Student: The target is the transcriptional regulator MntR from Spirochaetota.

Target sequence: MAMAETKTEKIADVSPAVGNYLKAVYRLEQSGLPAETKRLSDELGGIKPSSVSAMIKRLSEIGFLDYTPYQGVSLTQAGRRISLLVLRKHRLLELFLVKELGFAWEEVHEEAECLEHHVSVRFIERIAAKLGYPEFDPHGDPIPGADGCLPARETIALSDCAPGRRMLVFRVLDQSPEKLTFFREHGLVPGAAATVSARDTSSGTILVKAGDRDLSMDVRSAARILMIRSD

Starting minibinder: RDFRFEKFRRLLESFDPEERDDRDFLADAVIAYMLQLDEEEGREFVEFLAEQYEANLNSSSPETRQMYQRLFETAEQQYEQLFGR

A model of the two together, with the target as the first chain:
Amino acid sequence: MAMAETKTEKIADVSPAVGNYLKAVYRLEQSGLPAETKRLSDELGGIKPSSVSAMIKRLSEIGFLDYTPYQGVSLTQAGRRISLLVLRKHRLLELFLVKELGFAWEEVHEEAECLEHHVSVRFIERIAAKLGYPEFDPHGDPIPGADGCLPARETIALSDCAPGRRMLVFRVLDQSPEKLTFFREHGLVPGAAATVSARDTSSGTILVKAGDRDLSMDVRSAARILMIRSD
Amino acid sequence: RDFRFEKFRRLLESFDPEERDDRDFLADAVIAYMLQLDEEEGREFVEFLAEQYEANLNSSSPETRQMYQRLFETAEQQYEQLFGR
């Protein structure tokens, strides 16, 4: 091993509320967005901003977050290690639910949220082995490794794909049940081929051919679908 | 006068052992603190919390007794997971 990092499998579970907040801060940091009260409130399903502010203060006091004036909050090293543990559990459970229990990909988030705080690290590592040590979940999200490393893949947003070029869906970033249902019904799921056929800058839409289907979507939604080359 | 782990001691003093949410946060704080320690420091932290638990065995507050027991057990578990063979 070239790196001296504490493996996520060796970290005890924190309370569910703490785990959820740290996971939310992590997701905002990955998106390049400041982890401020309003964004965290939205990320956590609309929790009152005053409750979010109180929790952020406490998480800073106990050593999981750093509060920097004018920059919002960020994860400490300890907070990052917990976030990666919770995220690994979440994404492995989602993949297990789809692959082994037949859940649709729009159904798995809520199930994984219910389970992730109640399963042991030992249980999760058995799931990882059963699934063949997967690197990506059903939505294309990277599964943190037991060593804390995130797998990566070079991608391009669907909105940035050259017209006429056949590409493969790799990851969808908009994971609301409504969006995931829409993508499944139109064949925009990981592994599927799609081609941008036209753009309309005046309306902010693009026309996408997925299989034998044509689909019009706004460019902001297309920017949140990540593609890889089909070669 | 014990100056070991002064930052954690000040955290203990700022929380209310009668409040369940405060007790839960202190247990999480043990995890956060332990994750910043090497093996020798971690052993000392477990010992520190064992001493706090022993010092509070005769507290008139059941919540205080339970809190210190939980903090010690949490530290012991995390230490064993991080450094145990």

Tutor: All structures and outcomes here are computed rather than measured, so real binding may differ.

Student: What happens with binder Leu35 to Pro, Tyr68 to Leu and Gln78 to Thr?

Tutor: Binding is predicted to weaken greatly, and the variant has no reliable placement. Originally, Leu35 rests against target Ile11, Ala78 and Ile82, while Gln78 hydrogen-bonds to the backbone of target Lys10 and Ala12. Proline may disrupt the binder's second helix, and threonine may be too short for those bonds.

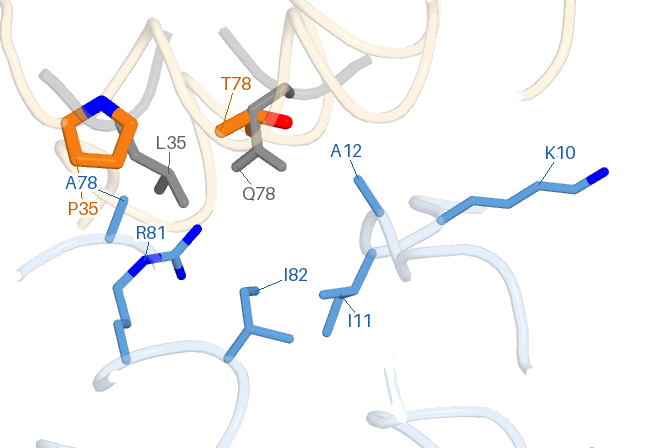
Leu35 to Pro and Gln78 to Thr near target Lys10, Ala12 and Ile82, with old side chains gray, new ones orange and target residues blue. In every panel, a dashed line is a polar contact in that particular model; the text follows the consensus of the predictions, so the two can differ.

Student: And Leu11 to Met, Phe25 to Ile and Leu35 to Phe?

Tutor: These are predicted to weaken binding. Met11 still meets target Ile62, but Ile25 loses target Val18 and Met55, and Phe35 trades target Ile11 for packing against Arg81. Binder Gln78 also loses its backbone hydrogen bonds, perhaps because the larger ring shifts the fit.

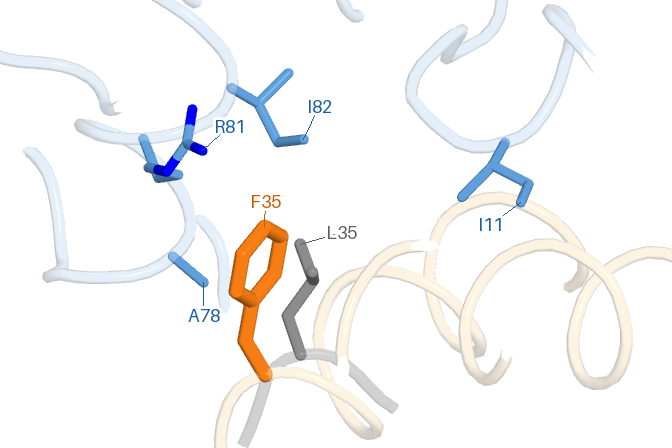
Leu35 to Phe beside target Ile11, Ala78, Arg81 and Ile82.

Student: What about Phe25 to Leu, Ala32 to Gly and Tyr33 to His?

Tutor: This variant is predicted to strengthen binding and becomes the working design. Leu25 retains target Arg58 and Ile62, Gly32 only grazes the surface, and His33 makes no lasting contact. Binder Asp28 gains target Phe64, but other packing disappears, so the contacts do not readily explain the gain.

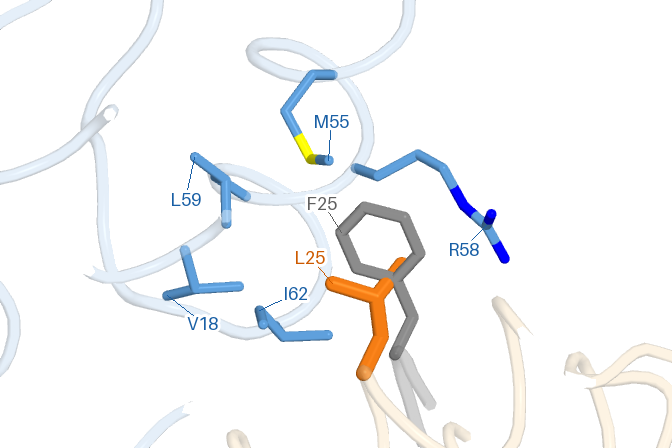
Phe25 to Leu among target Val18, Met55, Arg58 and Ile62.

Student: How do Phe15 to Ser, Ile31 to Phe and Glu80 to Arg fare?

Tutor: They are predicted to destabilize the complex severely, leaving its arrangement uncertain. Serine removes a ring that lies against target Ile62, while phenylalanine may crowd the spot where Ile31 meets target Ala12 and Val14. Binder Glu80 has no regular partner to lose.

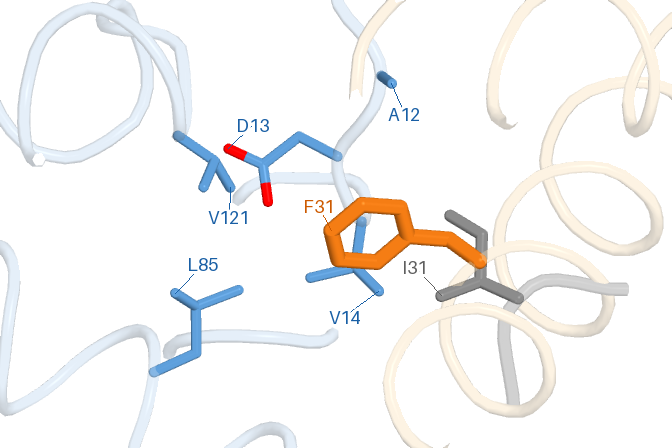
Ile31 to Phe near target Ala12, Asp13 and Val14.

Student: What follows from Leu25 to Phe, Asp28 to Lys and Thr74 to Asn?

Tutor: Much weaker binding is predicted, without a dependable pose. Binder Asp28 hydrogen-bonds to both the backbone and side chain of target Ser15, and lysine cannot accept such bonds. Since the starting design accommodates Phe25, I suspect the lysine, though it is not isolated.

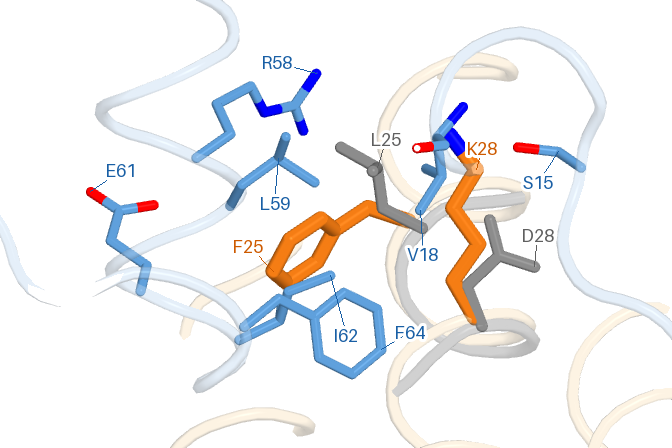
Asp28 to Lys and Leu25 to Phe, laid onto the earlier design's pose, near target Ser15, Arg58 and Phe64.

Student: And Leu25 to Tyr, Thr74 to Ile and Glu76 to Gln?

Tutor: Together they are predicted to weaken binding sharply. Tyr25 touches target Arg58 and Ile62 just as leucine does, and the other positions remain out of contact. The contacts leave this loss unexplained.

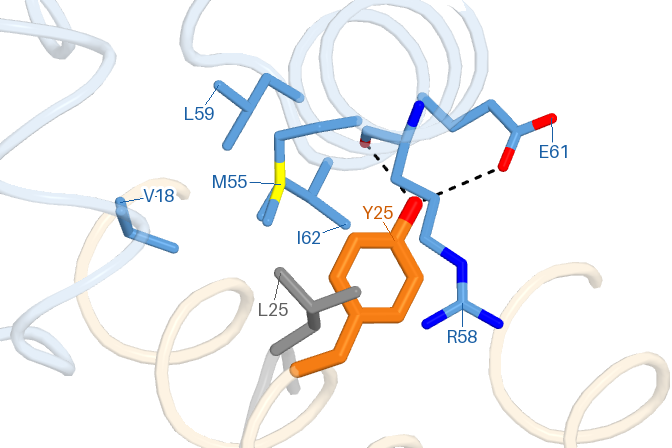
Leu25 to Tyr beside target Met55, Arg58 and Ile62.

Student: What does Phe15 to Val do alone?

Tutor: It is predicted to destabilize the complex greatly. Phenylalanine reaches from a binder loop to target Ile62, whereas valine makes no persistent contact. This suggests that the position needs a large hydrophobic side chain to span the gap.

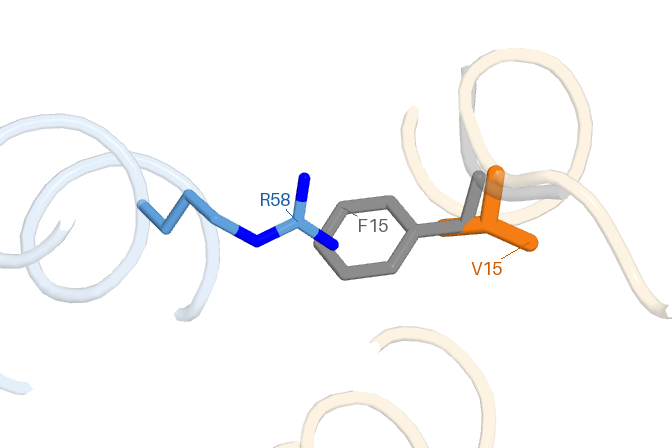
Phe15 to Val near target Arg58, with the old binder laid onto the new pose.

Student: How about Phe15 to Asn, Glu76 to Trp and Gln81 to Val?

Tutor: Predicted binding is far weaker. Asn15 hydrogen-bonds to target Arg58 but gives up Ile62. Trp76 finds no partner, and Val81 adds target Lys10 to its contact with Ile11. The new polar bond seems a poor replacement for the ring's packing.

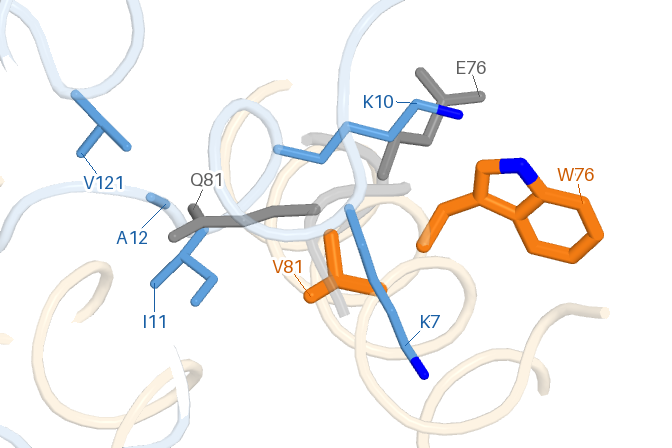
Gln81 to Val and Glu76 to Trp with target Lys10, Ile11 and Ala12.

Student: What comes of Leu11 to Ile, Asp22 to Thr and Glu76 to Arg?

Tutor: The variant is predicted to weaken binding. Ile11 keeps target Ile62 and Arg76 stays unengaged, but neutral Thr22 loses the aspartate's salt bridge to target Arg58. That missing charge pair is a plausible cause.

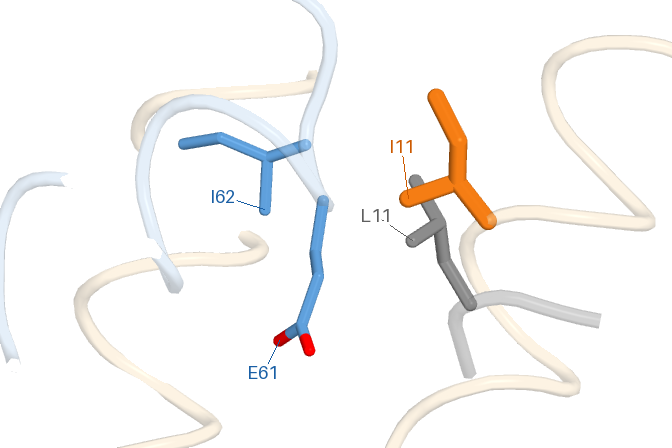
Leu11 to Ile beside target Glu61 and Ile62.

Student: And Lys7 to Arg, Leu11 to Ala and Ala29 to Gly?

Tutor: These are predicted to stabilize the complex, and all enter the working design. Unlike the lysine, Arg7 engages the target, forming a salt bridge with Asp66 and hydrogen bonds to the Ser60 side chain and the backbones of Ser60 and Leu65. Its broad guanidinium group suits such a cluster of acceptors. Ala11 keeps target Ile62, Gly29 merely brushes it, and binder His33 now bonds to its backbone. The smaller residues may allow a closer approach, but their share cannot be separated.

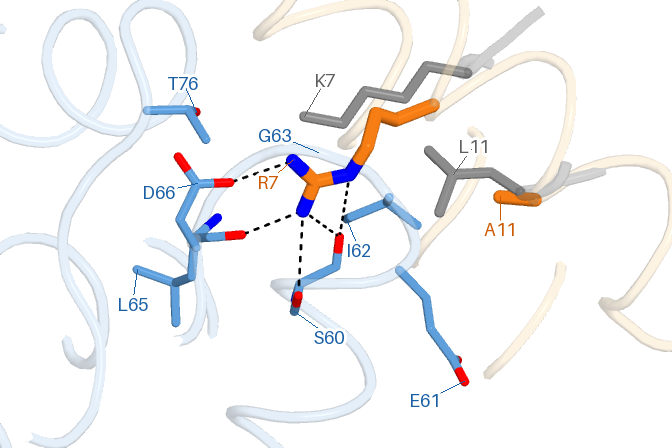
Lys7 to Arg and Leu11 to Ala near target Ser60, Ile62, Leu65 and Asp66, with the old binder laid onto the new pose.

Student: What about Gly84 to Gln?

Tutor: Predicted binding is essentially unchanged, so glycine stays. A backbone hydrogen bond to target Lys7 disappears, while the backbone of binder Leu35 gains one to target Arg81. These may offset each other, or both may matter little.

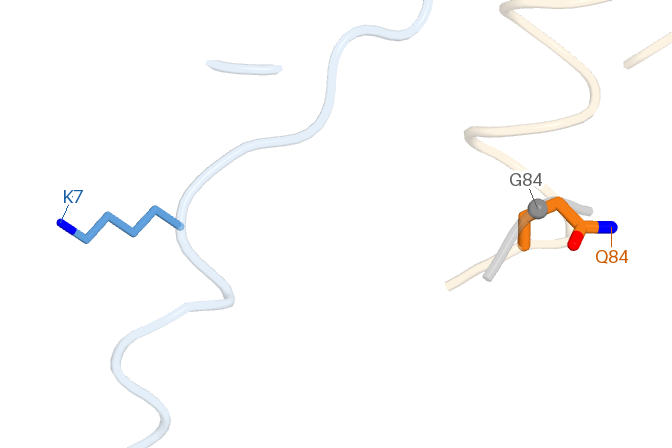
Gly84 to Gln near target Lys7.

Student: And Gly32 to Ala?

Tutor: This substitution is predicted to strengthen binding and joins the working design. Where glycine hardly reaches the surface, alanine settles against target Gly63 and Phe64. Binder Asp28 gains target Phe64 and binder Leu35 gains target Ala78, although binder Ala11 and Ile31 lose some packing. The methyl probably fills a small hollow and may steady the helix. It also restores the starting residue, so the earlier gain may have come despite Gly32.

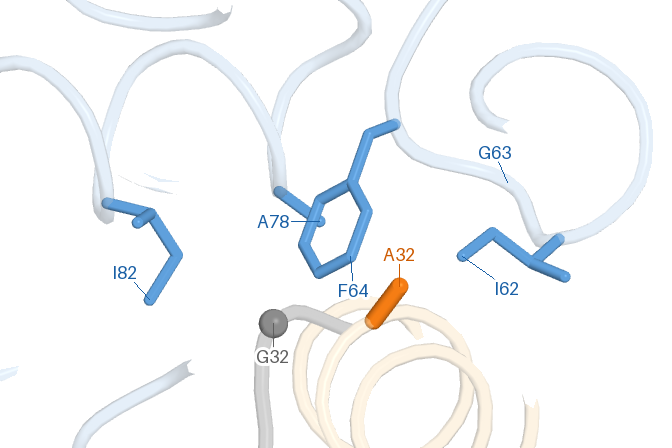
Gly32 to Ala among target Gly63, Phe64, Ala78 and Ile82.

Student: How do Gly29 to Val, Ile31 to Thr and Asp38 to Leu fare?

Tutor: They are predicted to destabilize the complex badly, and no trustworthy pose emerges. Gly29 lies close to target Ile62 and Phe64, where branched valine may not fit. Threonine also puts a polar group where Ile31 meets target Ala12, while binder Asp38 sits in a loop without a target partner.

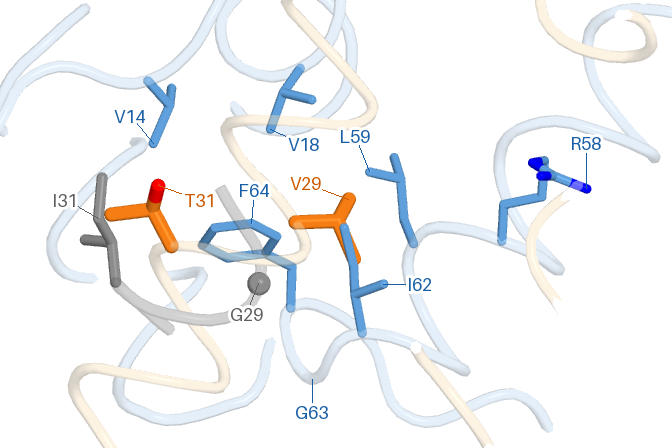
Ile31 to Thr and Gly29 to Val, laid onto the earlier design's pose, near target Val14, Ile62 and Phe64.

Student: What does Gln36 to Ala do?

Tutor: It is predicted to leave binding about the same, and the working design keeps glutamine. Contact with target Ala78 goes, while binder Leu35 gains a backbone bond to target Arg81. The glutamine's packing appears dispensable.

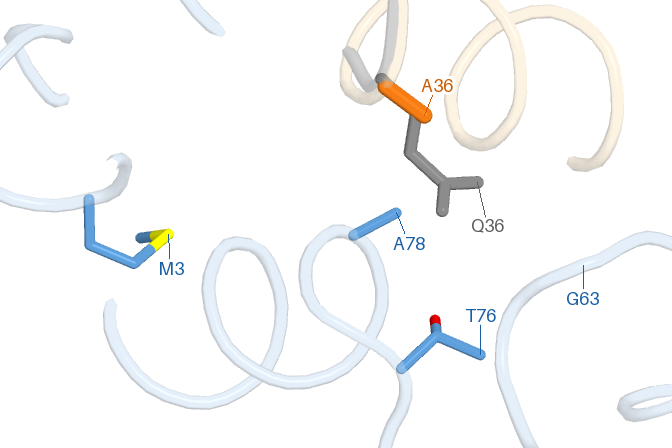
Gln36 to Ala near target Thr76 and Ala78.

Student: And Arg7 to Tyr, Ile31 to Val and Ala32 to Tyr?

Tutor: Binding is predicted to weaken drastically, with the binder's placement unresolved. Tyrosine cannot reproduce Arg7's salt bridge to target Asp66, and at position 32 it probably overfills the space by target Gly63 and Phe64. Valine also shortens the side chain facing target Ala12.

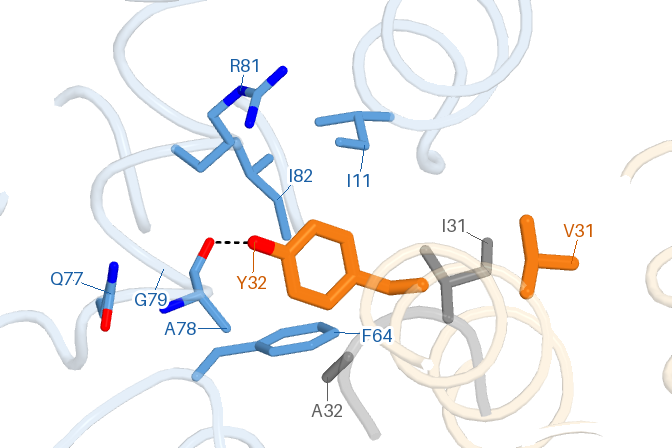
Ala32 to Tyr and Ile31 to Val near target Ile11, Phe64, Ala78 and Ile82.

Student: What about Phe15 to Tyr, Gly29 to Ala and Gln81 to Ala?

Tutor: This combination is predicted to destabilize the complex greatly. Tyr15 hydrogen-bonds to target Glu61 but leaves Ile62, Ala29 presses against target Ile62, and Ala81 meets target Lys10. Meanwhile, binder Asp22 loses its salt bridge and binder Arg7 loses part of its hydrogen bonding. The added hydroxyl or methyl may nudge the binder out of alignment.

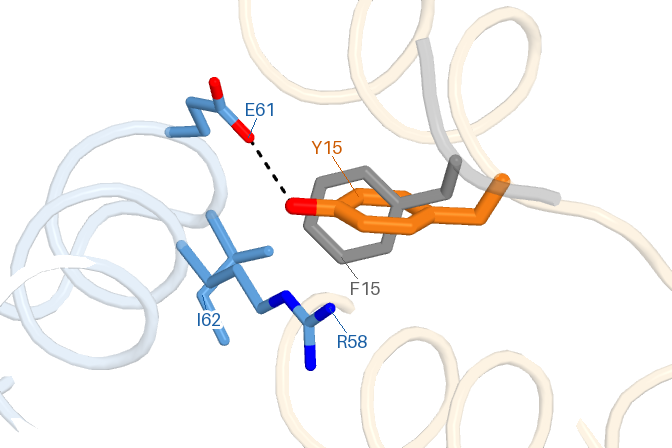
Phe15 to Tyr beside target Arg58, Glu61 and Ile62.

Student: What happens with Phe8 to Met, Arg20 to Glu and Ala32 to Gly?

Tutor: They are predicted to weaken binding. Positions 8 and 20 stay out of contact, but Gly32 loses the snug fit against target Gly63 and Phe64, and binder Leu35 slips from target Ala78 and Ile82 toward Arg81. This agrees with the isolated preference for alanine.

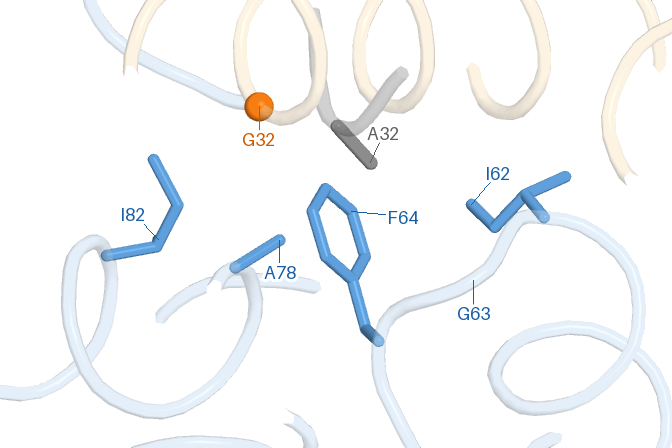
Ala32 to Gly among target Gly63, Phe64, Ala78 and Ile82.

Student: And Ala11 to Glu, Ala32 to Gln and Asp38 to Lys?

Tutor: A far less stable complex is predicted, with no convincing arrangement. Glu11 would bring negative charge near target Glu61, and Gln32 is probably too long and polar for the hollow by target Phe64. Neither effect is isolated from the charge reversal at binder position 38.

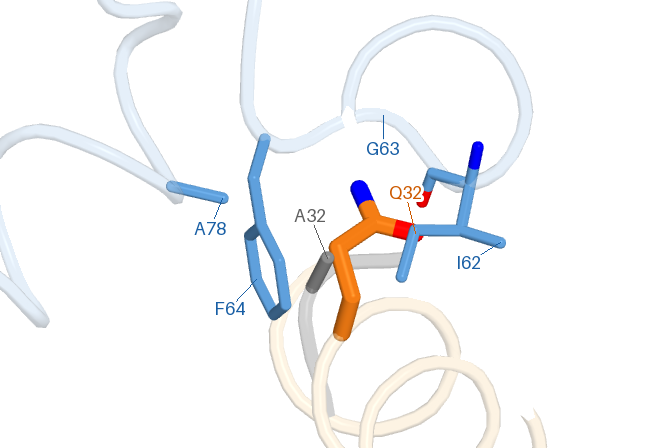
Ala32 to Gln near target Gly63, Phe64 and Ala78.

Student: Which design comes out best overall?

Tutor: The working design carrying Lys7 to Arg, Leu11 to Ala, Phe25 to Leu, Ala29 to Gly and Tyr33 to His. It is predicted to bind far more strongly than the start, with a confidently modelled interface.

Final sequence: RDFRFERFRRALESFDPEERDDRDLLADGVIAHMLQLDEEEGREFVEFLAEQYEANLNSSSPETRQMYQRLFETAEQQYEQLFGR

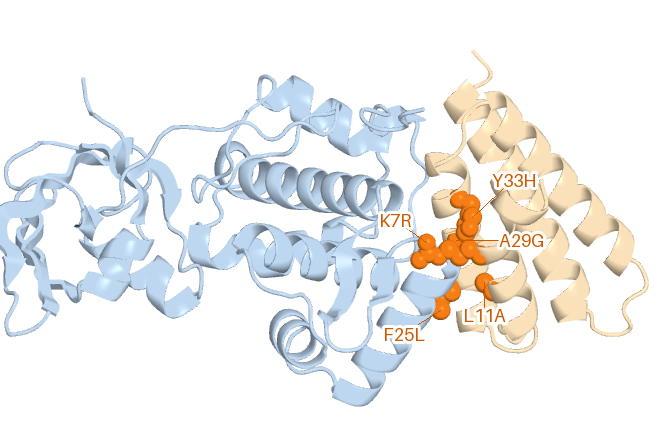
The whole final complex, with the target pale blue, the binder pale orange and side chains that differ from the start as orange spheres.

Student: What does this target want from a binder?

Tutor: The predictions favor hydrophobic packing around target Ile62, supplied by binder Phe15 and Leu25, with Ile31 against target Ala12 and Leu35 against target Ile11, Ala78 and Ile82. Where the second helix runs close to the target, they favor small residues: glycine at 29 and alanine at 32.

Polar anchors surround this patch. Binder Arg7 pairs with target Asp66, binder Asp22 with target Arg58 and binder Asp28 with target Ser15, while binder His33 and Gln78 bond to the target's backbone.

The predictions disfavor variants with smaller or more polar residues at 15, bulk at 29 or 32, proline at 35, or loss of the charged anchors. The evidence is clearest for Phe15 and Ala32, which single substitutions isolate; the rest is inferred from contacts and combined changes.